# An antibody Fv against a YCII-related domain: helix face and strand edge

This site on a YCII-related domain-containing protein from Pseudomonadota posed a mixed chemical problem. A binder had to cover small nonpolar patches on a helix, accommodate the charges between them, and satisfy backbone hydrogen bonds along a neighboring strand. All structures and outcomes here were computed by a model, and none was checked at the bench.

Target sequence: MFVVSMAMTGQMDKAKAHMAGHNAWVKQGVDDGVFVLVGNLKPGPGGCLFAVNVDREALDARIATDPFVSEGIVAVEVTETVIHTADKNLQFLEGK

Starting Fv: VH: EVQLVQSGAEVKKPGESLKISCRGSGYSSAYSIIGWVRQMPGKGLEWMGIIFFLDSKARYSPSFQGQVTISADKSINTAYLQWSSLKASDTAMYYCARFNPVISRGSEQRSYWGQGTLVTVSS VL: DIQMTQSPSSLSASVGDRVTITCRASQSISNLLNWYQQKPGKTPKLLIYAASRLQSGVPSRFSGSGSGTDFTLTISSLQPEDFATYYCQQFLSLSSISFGQGTKVEIK

Backbone model:
Amino acid sequence: MFVVSMAMTGQMDKAKAHMAGHNAWVKQGVDDGVFVLVGNLKPGPGGCLFAVNVDREALDARIATDPFVSEGIVAVEVTETVIHTADKNLQFLEGK
Amino acid sequence: EVQLVQSGAEVKKPGESLKISCRGSGYSSAYSIIGWVRQMPGKGLEWMGIIFFLDSKARYSPSFQGQVTISADKSINTAYLQWSSLKASDTAMYYCARFNPVISRGSEQRSYWGQGTLVTVSS
Amino acid sequence: DIQMTQSPSSLSASVGDRVTITCRASQSISNLLNWYQQKPGKTPKLLIYAASRLQSGVPSRFSGSGSGTDFTLTISSLQPEDFATYYCQQFLSLSSISFGQGTKVEIK
Repeated sequence: MFVVSMAMTGQMDKAKAHMAGHNAWVKQGVDDGVFVLVGNLKPGPGGCLFAVNVDREALDARIATDPFVSEGIVAVEVTETVIHTADKNLQFLEGK
Repeated sequence: EVQLVQSGAEVKKPGESLKISCRGSGYSSAYSIIGWVRQMPGKGLEWMGIIFFLDSKARYSPSFQGQVTISADKSINTAYLQWSSLKASDTAMYYCARFNPVISRGSEQRSYWGQGTLVTVSS
Repeated sequence: DIQMTQSPSSLSASVGDRVTITCRASQSISNLLNWYQQKPGKTPKLLIYAASRLQSGVPSRFSGSGSGTDFTLTISSLQPEDFATYYCQQFLSLSSISFGQGTKVEIK
């Protein structure tokens, strides 16, 4: 599993202009079974994505196609983890 | 092991066309992001542009827009840099590099460079 | 169209010296800046990424600092293998990546 942090760089006008493309990008990742959780950073602004079923190379390439990344709206950091223990309703994430 | 292997040195005349290559190994071609960098003799590094293998979309620095074509062939994990009509001022070393805009929160950021292709354009 | 200005363009130093190289962006680039080392006839090598993060295998005498527009690469005690040319690179937008003009570090 990968934890993807998306911190805003302060490009607010560009964020507004590219929000629809970013939301479509997020939805595609969810529909592809890659993003299993999507949330907001606290404190904000910024996003957080939890990715599975992908190696690091494929994830980085996918992230680079996000309009928020290519337009310099967010800075993206990735942390790798392996899920040791999950709640009974999330057991499908164990070993991910 | 990740490697980028570039095509061999070229000696050309002004007005000739040229296509040089950068072949990757040790990773999936579907997800490559390859940048091209020019270094003129005795000069610094200049970013030319990138290509995303995922959608075959190239992005160019303003100085190089319309001057070169960047393309890819996913089936052989290869990126290309191409001129329709070379000039003497195109004499330079050309590097390809795997570019990664994603910051690693860990011990290693992925950064890989080809060995360079020397292009000499002279009458 | 982000201009990256390095200072100095060249310097002479002795082994053991503290060396400081600066890079200034024409607009804010957050922390989206890398430092590279290049020796004659060799490919560039990544030293520092995200302004301040040390790449794996790079000696701890190298450090980076800064955010926004002003960035610094420091070599705390120059070694014989550190005589090279150093480049900053910004990557705020994938259509506007650029290098500084380089800083050549030479033996005094």

Numbering runs sequentially along each chain and follows no antibody scheme. At the start, the third VH loop (CDR-H3) lay between helix and strand, pairing its backbone with target Val76 and Val78. CDR-H1 and CDR-H2 rested on the helix, while VL reached the strand and nearby loops.

## The VH rim and the VL side of the strand

The first swap, VH D55N, neutralized a CDR-H2 aspartate that had no consistent target partner. Predicted affinity fell. The asparagine found no partner either, and although VH Ile33 now met target Ala64, VH Tyr31 left target Ala58 and VH Arg110 approached the like charge of target Arg56. These scattered shifts offered no clear cause.

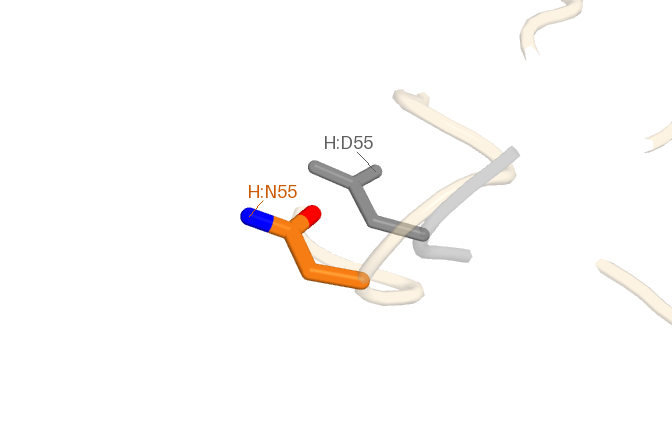
VH D55N, with no target residue near enough to draw; close-ups show the old side chain in gray, the new in orange and target residues in blue. The close-ups each come from a single predicted structure, whose polar contacts are dashed; a bond that most other predictions lack is treated as absent in the text.

VL N31Y replaced a CDR-L1 asparagine that only grazed target Ala75. This swap was expected to enhance affinity, and the variant became the current lead. The tyrosine lay against target Ala75 and Glu77 and hydrogen-bonded to the glutamate. Its ring probably covered surface that asparagine could hardly reach, while its hydroxyl suited the carboxylate.

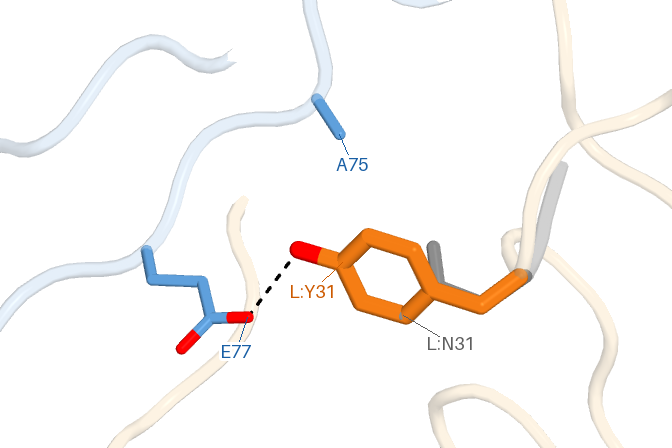
VL N31Y beside target Ala75 and Glu77.

## CDR-H3 and its neighbors between helix and strand

The next variant combined VH R110K with VL Y31R. The VH arginine had leaned on target Glu57 and formed a salt bridge with it, while the VL tyrosine had held target Ala75 and Glu77. The pair was inferior by the score. Each new residue formed a salt bridge with its glutamate but lost the packing, suggesting that charge alone was a poor substitute for close fit. Neither swap was tested separately.

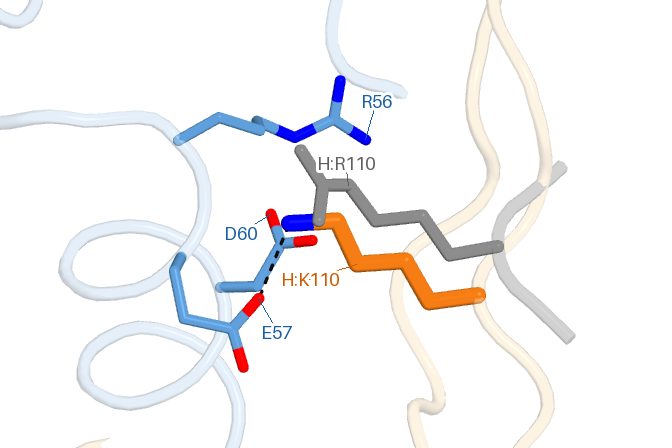
VH R110K with target Arg56, Glu57 and Asp60.

VH N100S shortened a CDR-H3 residue that touched and hydrogen-bonded to target Asp60. Predicted affinity rose, and the serine joined VL Tyr31 in the current lead. It kept the same contacts, and VL Leu94 additionally reached target Ala64. The Fv may have settled a little differently, but the local contacts did not explain the gain.

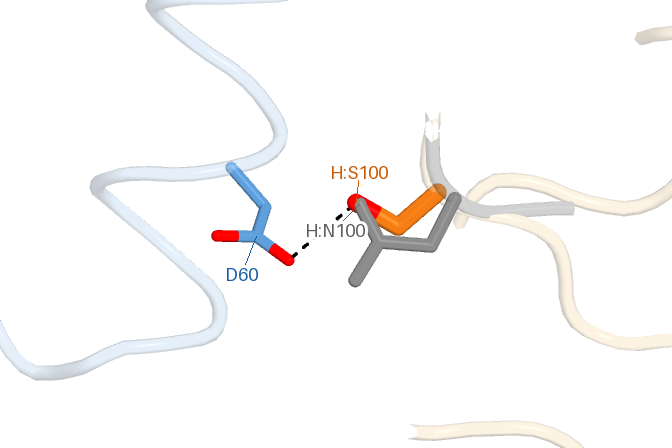
VH N100S next to target Asp60.

Further along the loop, VH S104P replaced a serine that hydrogen-bonded to target Arg56. The change was predicted to destabilize the complex. Proline merely brushed target Arg56 and Val78, and VH Arg110 lost its salt bridge to target Glu57, although VH Glu108 gained one to target Arg56. Losing a polar contact while constraining the backbone was the likely cost.

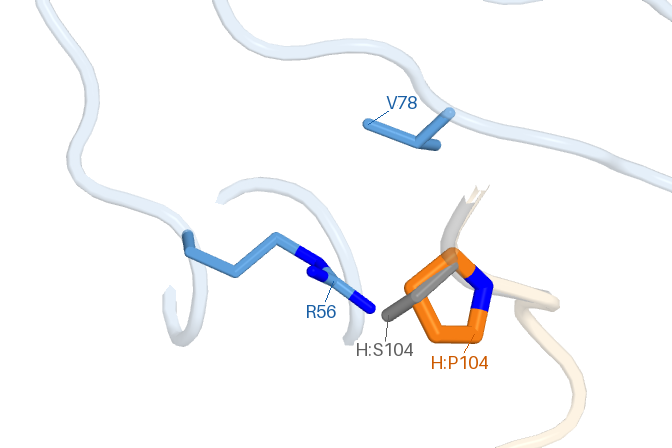
VH S104P with target Arg56 and Val78.

Another variant paired VH S104P with VH K57D, changing both the partner of target Arg56 and a CDR-H2 lysine without lasting target contact. It was far less likely to bind, by the model, than the current lead. Proline again only skimmed target Arg56, the aspartate engaged nothing, and VH Phe52 came off target Ala64. The charge reversal seemed to add to the proline's penalty, perhaps because this face of the target was already acidic.

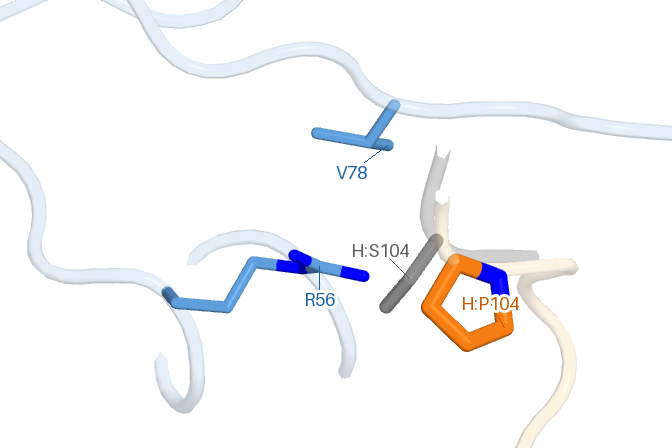
VH S104P in the double variant, with target Arg56 and Val78.

VH D55N was then combined with VH F99V. In the current lead the aspartate lightly touched target Thr65, and the phenylalanine had no regular contact with the target. Predicted affinity fell sharply. Neither replacement engaged the target, but VH Ser100 lost its hydrogen bond to target Asp60, VH Val102 left that same residue, and VH Pro101 traded target Val69 for Asp60. The phenylalanine may have braced CDR-H3 from within, though it was never changed alone.

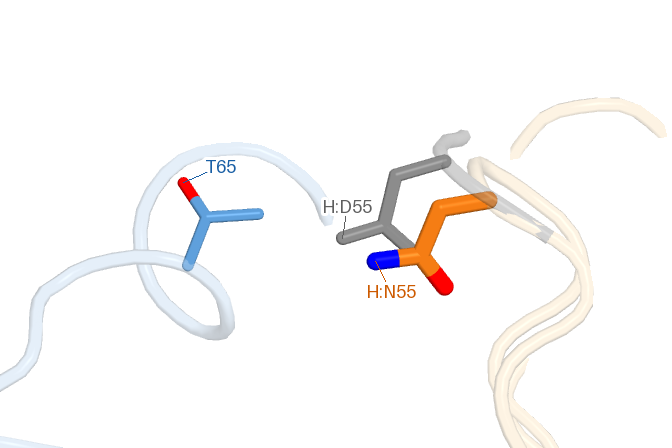
VH D55N near target Thr65.

VH R110W exchanged an arginine that formed a salt bridge with target Glu57 and lay against target Arg56 despite their like charges. The swap was expected to reduce affinity greatly. Tryptophan made no sustained contact, and the links from VH Ser100 to target Asp60 and from VH Arg105 to target Glu77 lost their polar bonds. A bulky neutral ring apparently could not replace the arginine as an anchor for the loop.

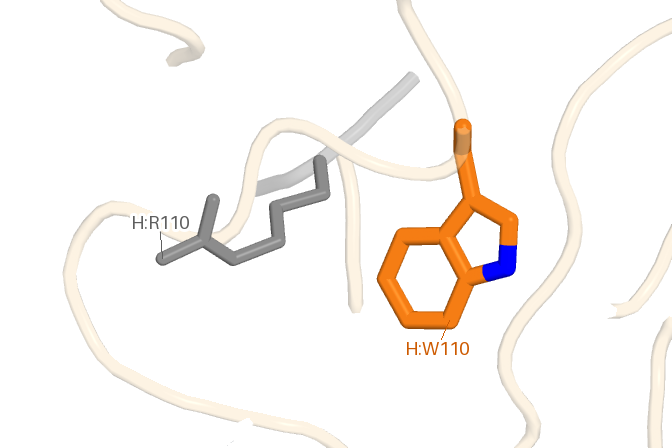
VH R110W, with the old binder laid onto the new pose and no target residue close enough to draw.

VH R105P came together with VL L94M. The arginine had packed against target Glu77 and Val78, forming a salt bridge with the former and pairing backbones with the latter. The leucine had covered target Ala64 and Ser70 and bonded to the serine's backbone. This variant was far inferior by the score. Proline only rested against target Val78 and Thr79, and methionine against target Ser70. Proline lacks both a charge and a backbone NH, which plausibly mattered at a strand edge, but the swaps' effects could not be separated.

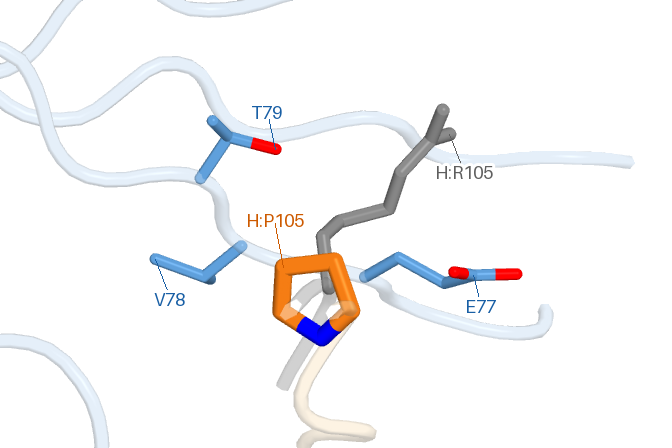
VH R105P alongside target Glu77, Val78 and Thr79.

## The outskirts of CDR-H1 and CDR-H2

VH S28N and VH A58I altered positions that had no persistent contact with the target. Together they were predicted to stabilize the complex, and both were carried into the current lead. The new side chains also stayed out of the interface, but VH Asp55 settled against target Thr65 and VH Arg105 gained a hydrogen bond to target Ser5. An indirect adjustment of the loops was possible, with no way to credit either swap.

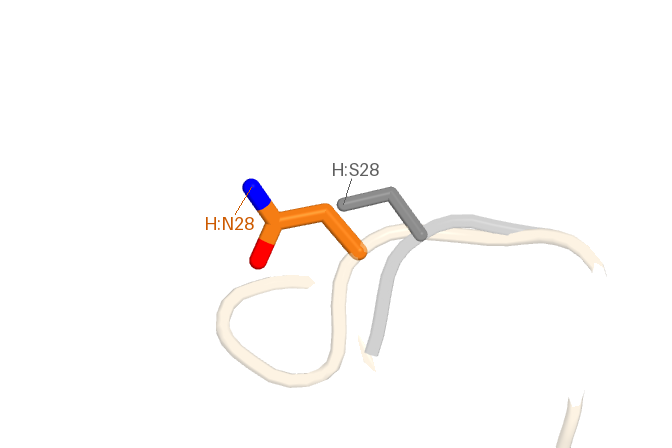
VH S28N, with no target residue within drawing distance.

## The CDR-H3 tip and the flanking loops

VH P101E and VH S104D put acids in place of a proline that covered target Ala64 and Val69 and the serine bonded to target Arg56. By the model, binding became much less likely. The variant could not be placed reliably on the target, so its contacts were unknown. Charge on a nonpolar patch and repulsion from target Asp60 were both plausible causes.

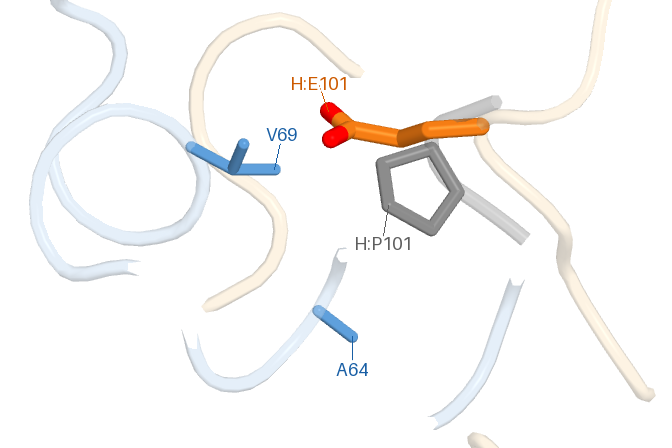
VH P101E, with the variant laid onto the earlier design's pose beside target Ala64 and Val69.

VH S104Y put an aromatic ring where the serine had bonded to target Arg56. Predicted affinity was about unchanged, and the current lead stood. Tyrosine spread over target Phe2, Arg56, Asp60 and Val78 and hydrogen-bonded to Asp60, while VH Arg105 lost its bond to target Ser5. The new contacts probably just repaid those given up.

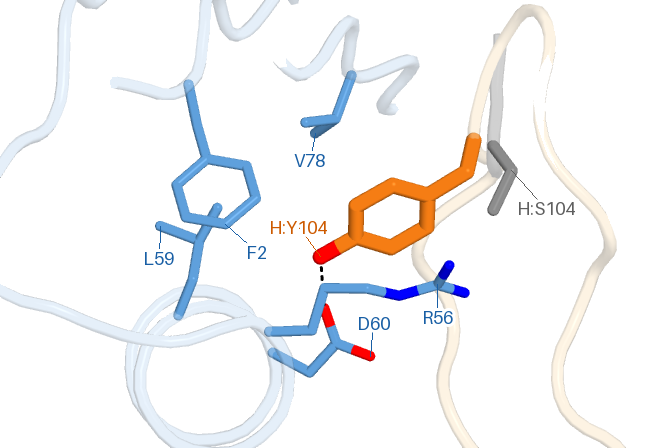
VH S104Y among target Phe2, Arg56, Leu59, Asp60 and Val78.

VH Y31N and VH S100D changed a tyrosine lying across target Glu57, Ala58 and Ala61 and the serine bonded to target Asp60. The variant was roughly level by the score and was not adopted. Asparagine touched the same helix residues. Aspartate stayed against target Asp60, with a like charge in place of the hydrogen bond. The contacts did not show why this was tolerated, and one swap may have masked the other.

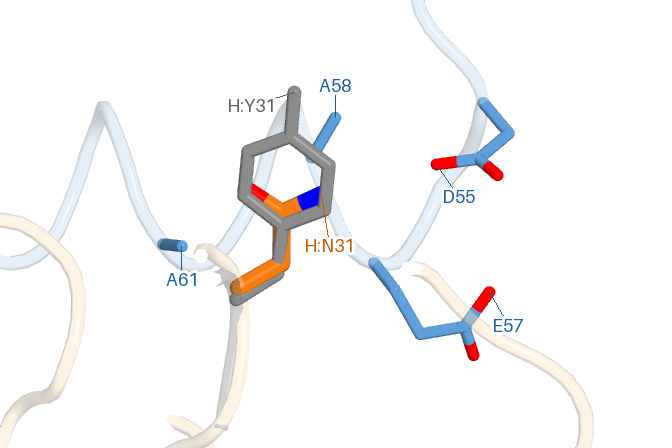
VH Y31N with target Asp55, Glu57, Ala58 and Ala61.

VH R105P was next paired with VL Y31I. The arginine had engaged target Ser5, Glu77 and Val78, and the tyrosine target Ala75 and Glu77. The combination was predicted to destabilize the complex severely. Proline made only a backbone hydrogen bond to target Arg56, and isoleucine had no dependable contact. VH Ile103 also lost its backbone pairing with target Val78, and VH Ser100 left target Asp60. Removing these partners of target Glu77 together probably loosened the hold on the strand.

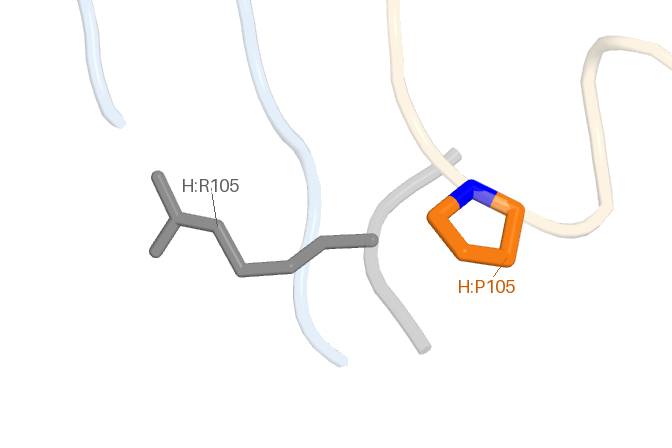
VH R105P, with the old binder laid onto the new pose and no target residue near enough to show.

VL S30T added a methyl group to a serine resting on target Thr9. The swap was expected to leave affinity about the same, and it was not kept. Threonine met the same residue, so the extra carbon seemed to find little to do.

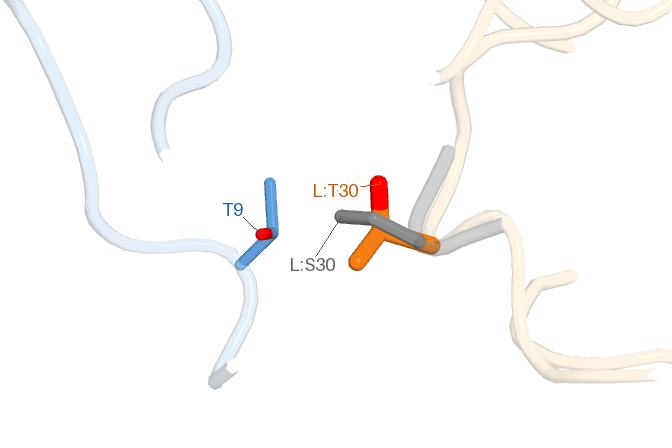
VL S30T beside target Thr9.

With VH S104L, the serine bonded to target Arg56 gave way to a pure hydrocarbon side chain. Predicted affinity dropped. Leucine packed against that arginine without a hydrogen bond, and packing was lost between VH Ser100 and target Asp60 and between VH Pro101 and target Val69. Serine and tyrosine had each offered a hydroxyl, unlike proline and leucine, which suggested that this position needed a hydrogen-bonding group.

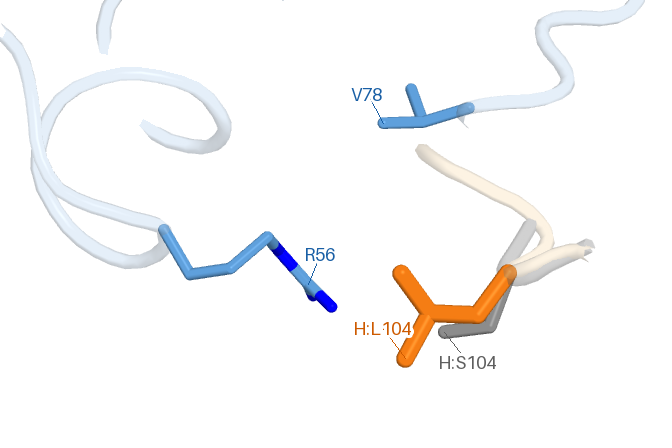
VH S104L with target Arg56 and Val78.

VH I33K introduced a positive charge where isoleucine had made glancing contact with target Asp60, Ala61 and Ala64. The model rated this variant less likely to bind. Lysine skimmed those residues and target Glu57 without forming a salt bridge, and VH Ser100 lost its packing against target Asp60. The charge may have given up some water without gaining a partner.

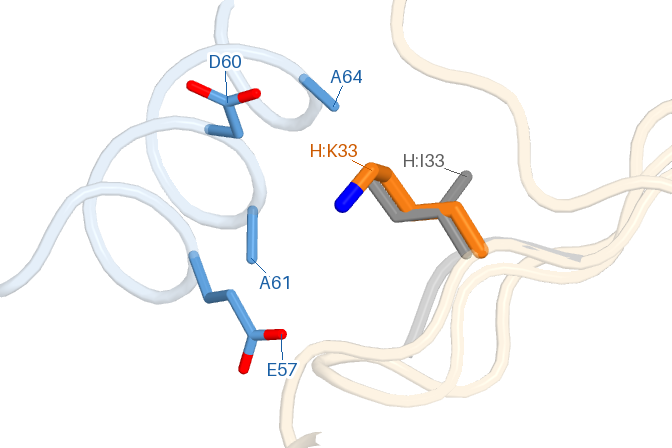
VH I33K near target Glu57, Asp60, Ala61 and Ala64.

## The whole interface

The best design carried VH S28N, A58I and N100S with VL N31Y. It was far superior to the start by the score, and its interface was predicted with confidence.

Final Fv: VH: EVQLVQSGAEVKKPGESLKISCRGSGYNSAYSIIGWVRQMPGKGLEWMGIIFFLDSKIRYSPSFQGQVTISADKSINTAYLQWSSLKASDTAMYYCARFSPVISRGSEQRSYWGQGTLVTVSS VL: DIQMTQSPSSLSASVGDRVTITCRASQSISYLLNWYQQKPGKTPKLLIYAASRLQSGVPSRFSGSGSGTDFTLTISSLQPEDFATYYCQQFLSLSSISFGQGTKVEIK

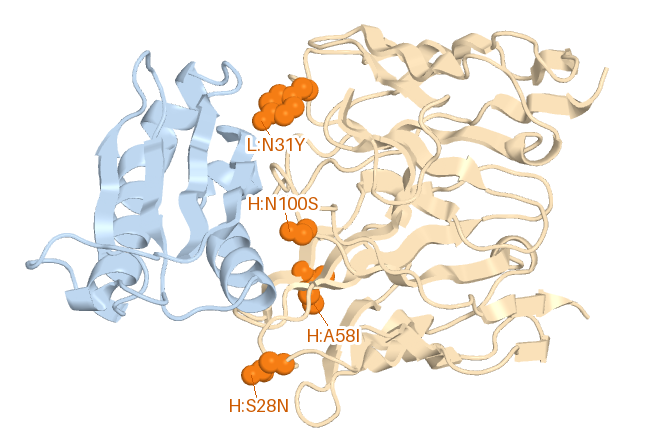
The final complex, with the target in pale blue, the binder in pale orange and side chains that differ from the start as orange spheres.

Along the strand, the predictions favored backbone pairing from VH Ile103 and Arg105, with target Glu77 surrounded by VH Arg105, VL Arg53 and a tyrosine at VL 31 that both packed and hydrogen-bonded. Along the helix, they favored arginine at VH 110 for target Glu57, serine over asparagine at VH 100 for target Asp60, and a hydroxyl-bearing side chain at VH 104. Nonpolar VH Pro101 and Val102 covered target Ile63, Ala64, Val69 and Val78, while VL Leu94 held target Ser70.

The predictions disfavored proline at VH 104, lysine at VH 33, tryptophan at VH 110 and asparagine at VH 55. They also went against combinations that put proline at VH 105, added acids at VH 57, 101 or 104, or removed VH Phe99. Overall, they favored side chains that combined close packing with a polar bond while leaving the CDR-H3 backbone paired with the target's strand.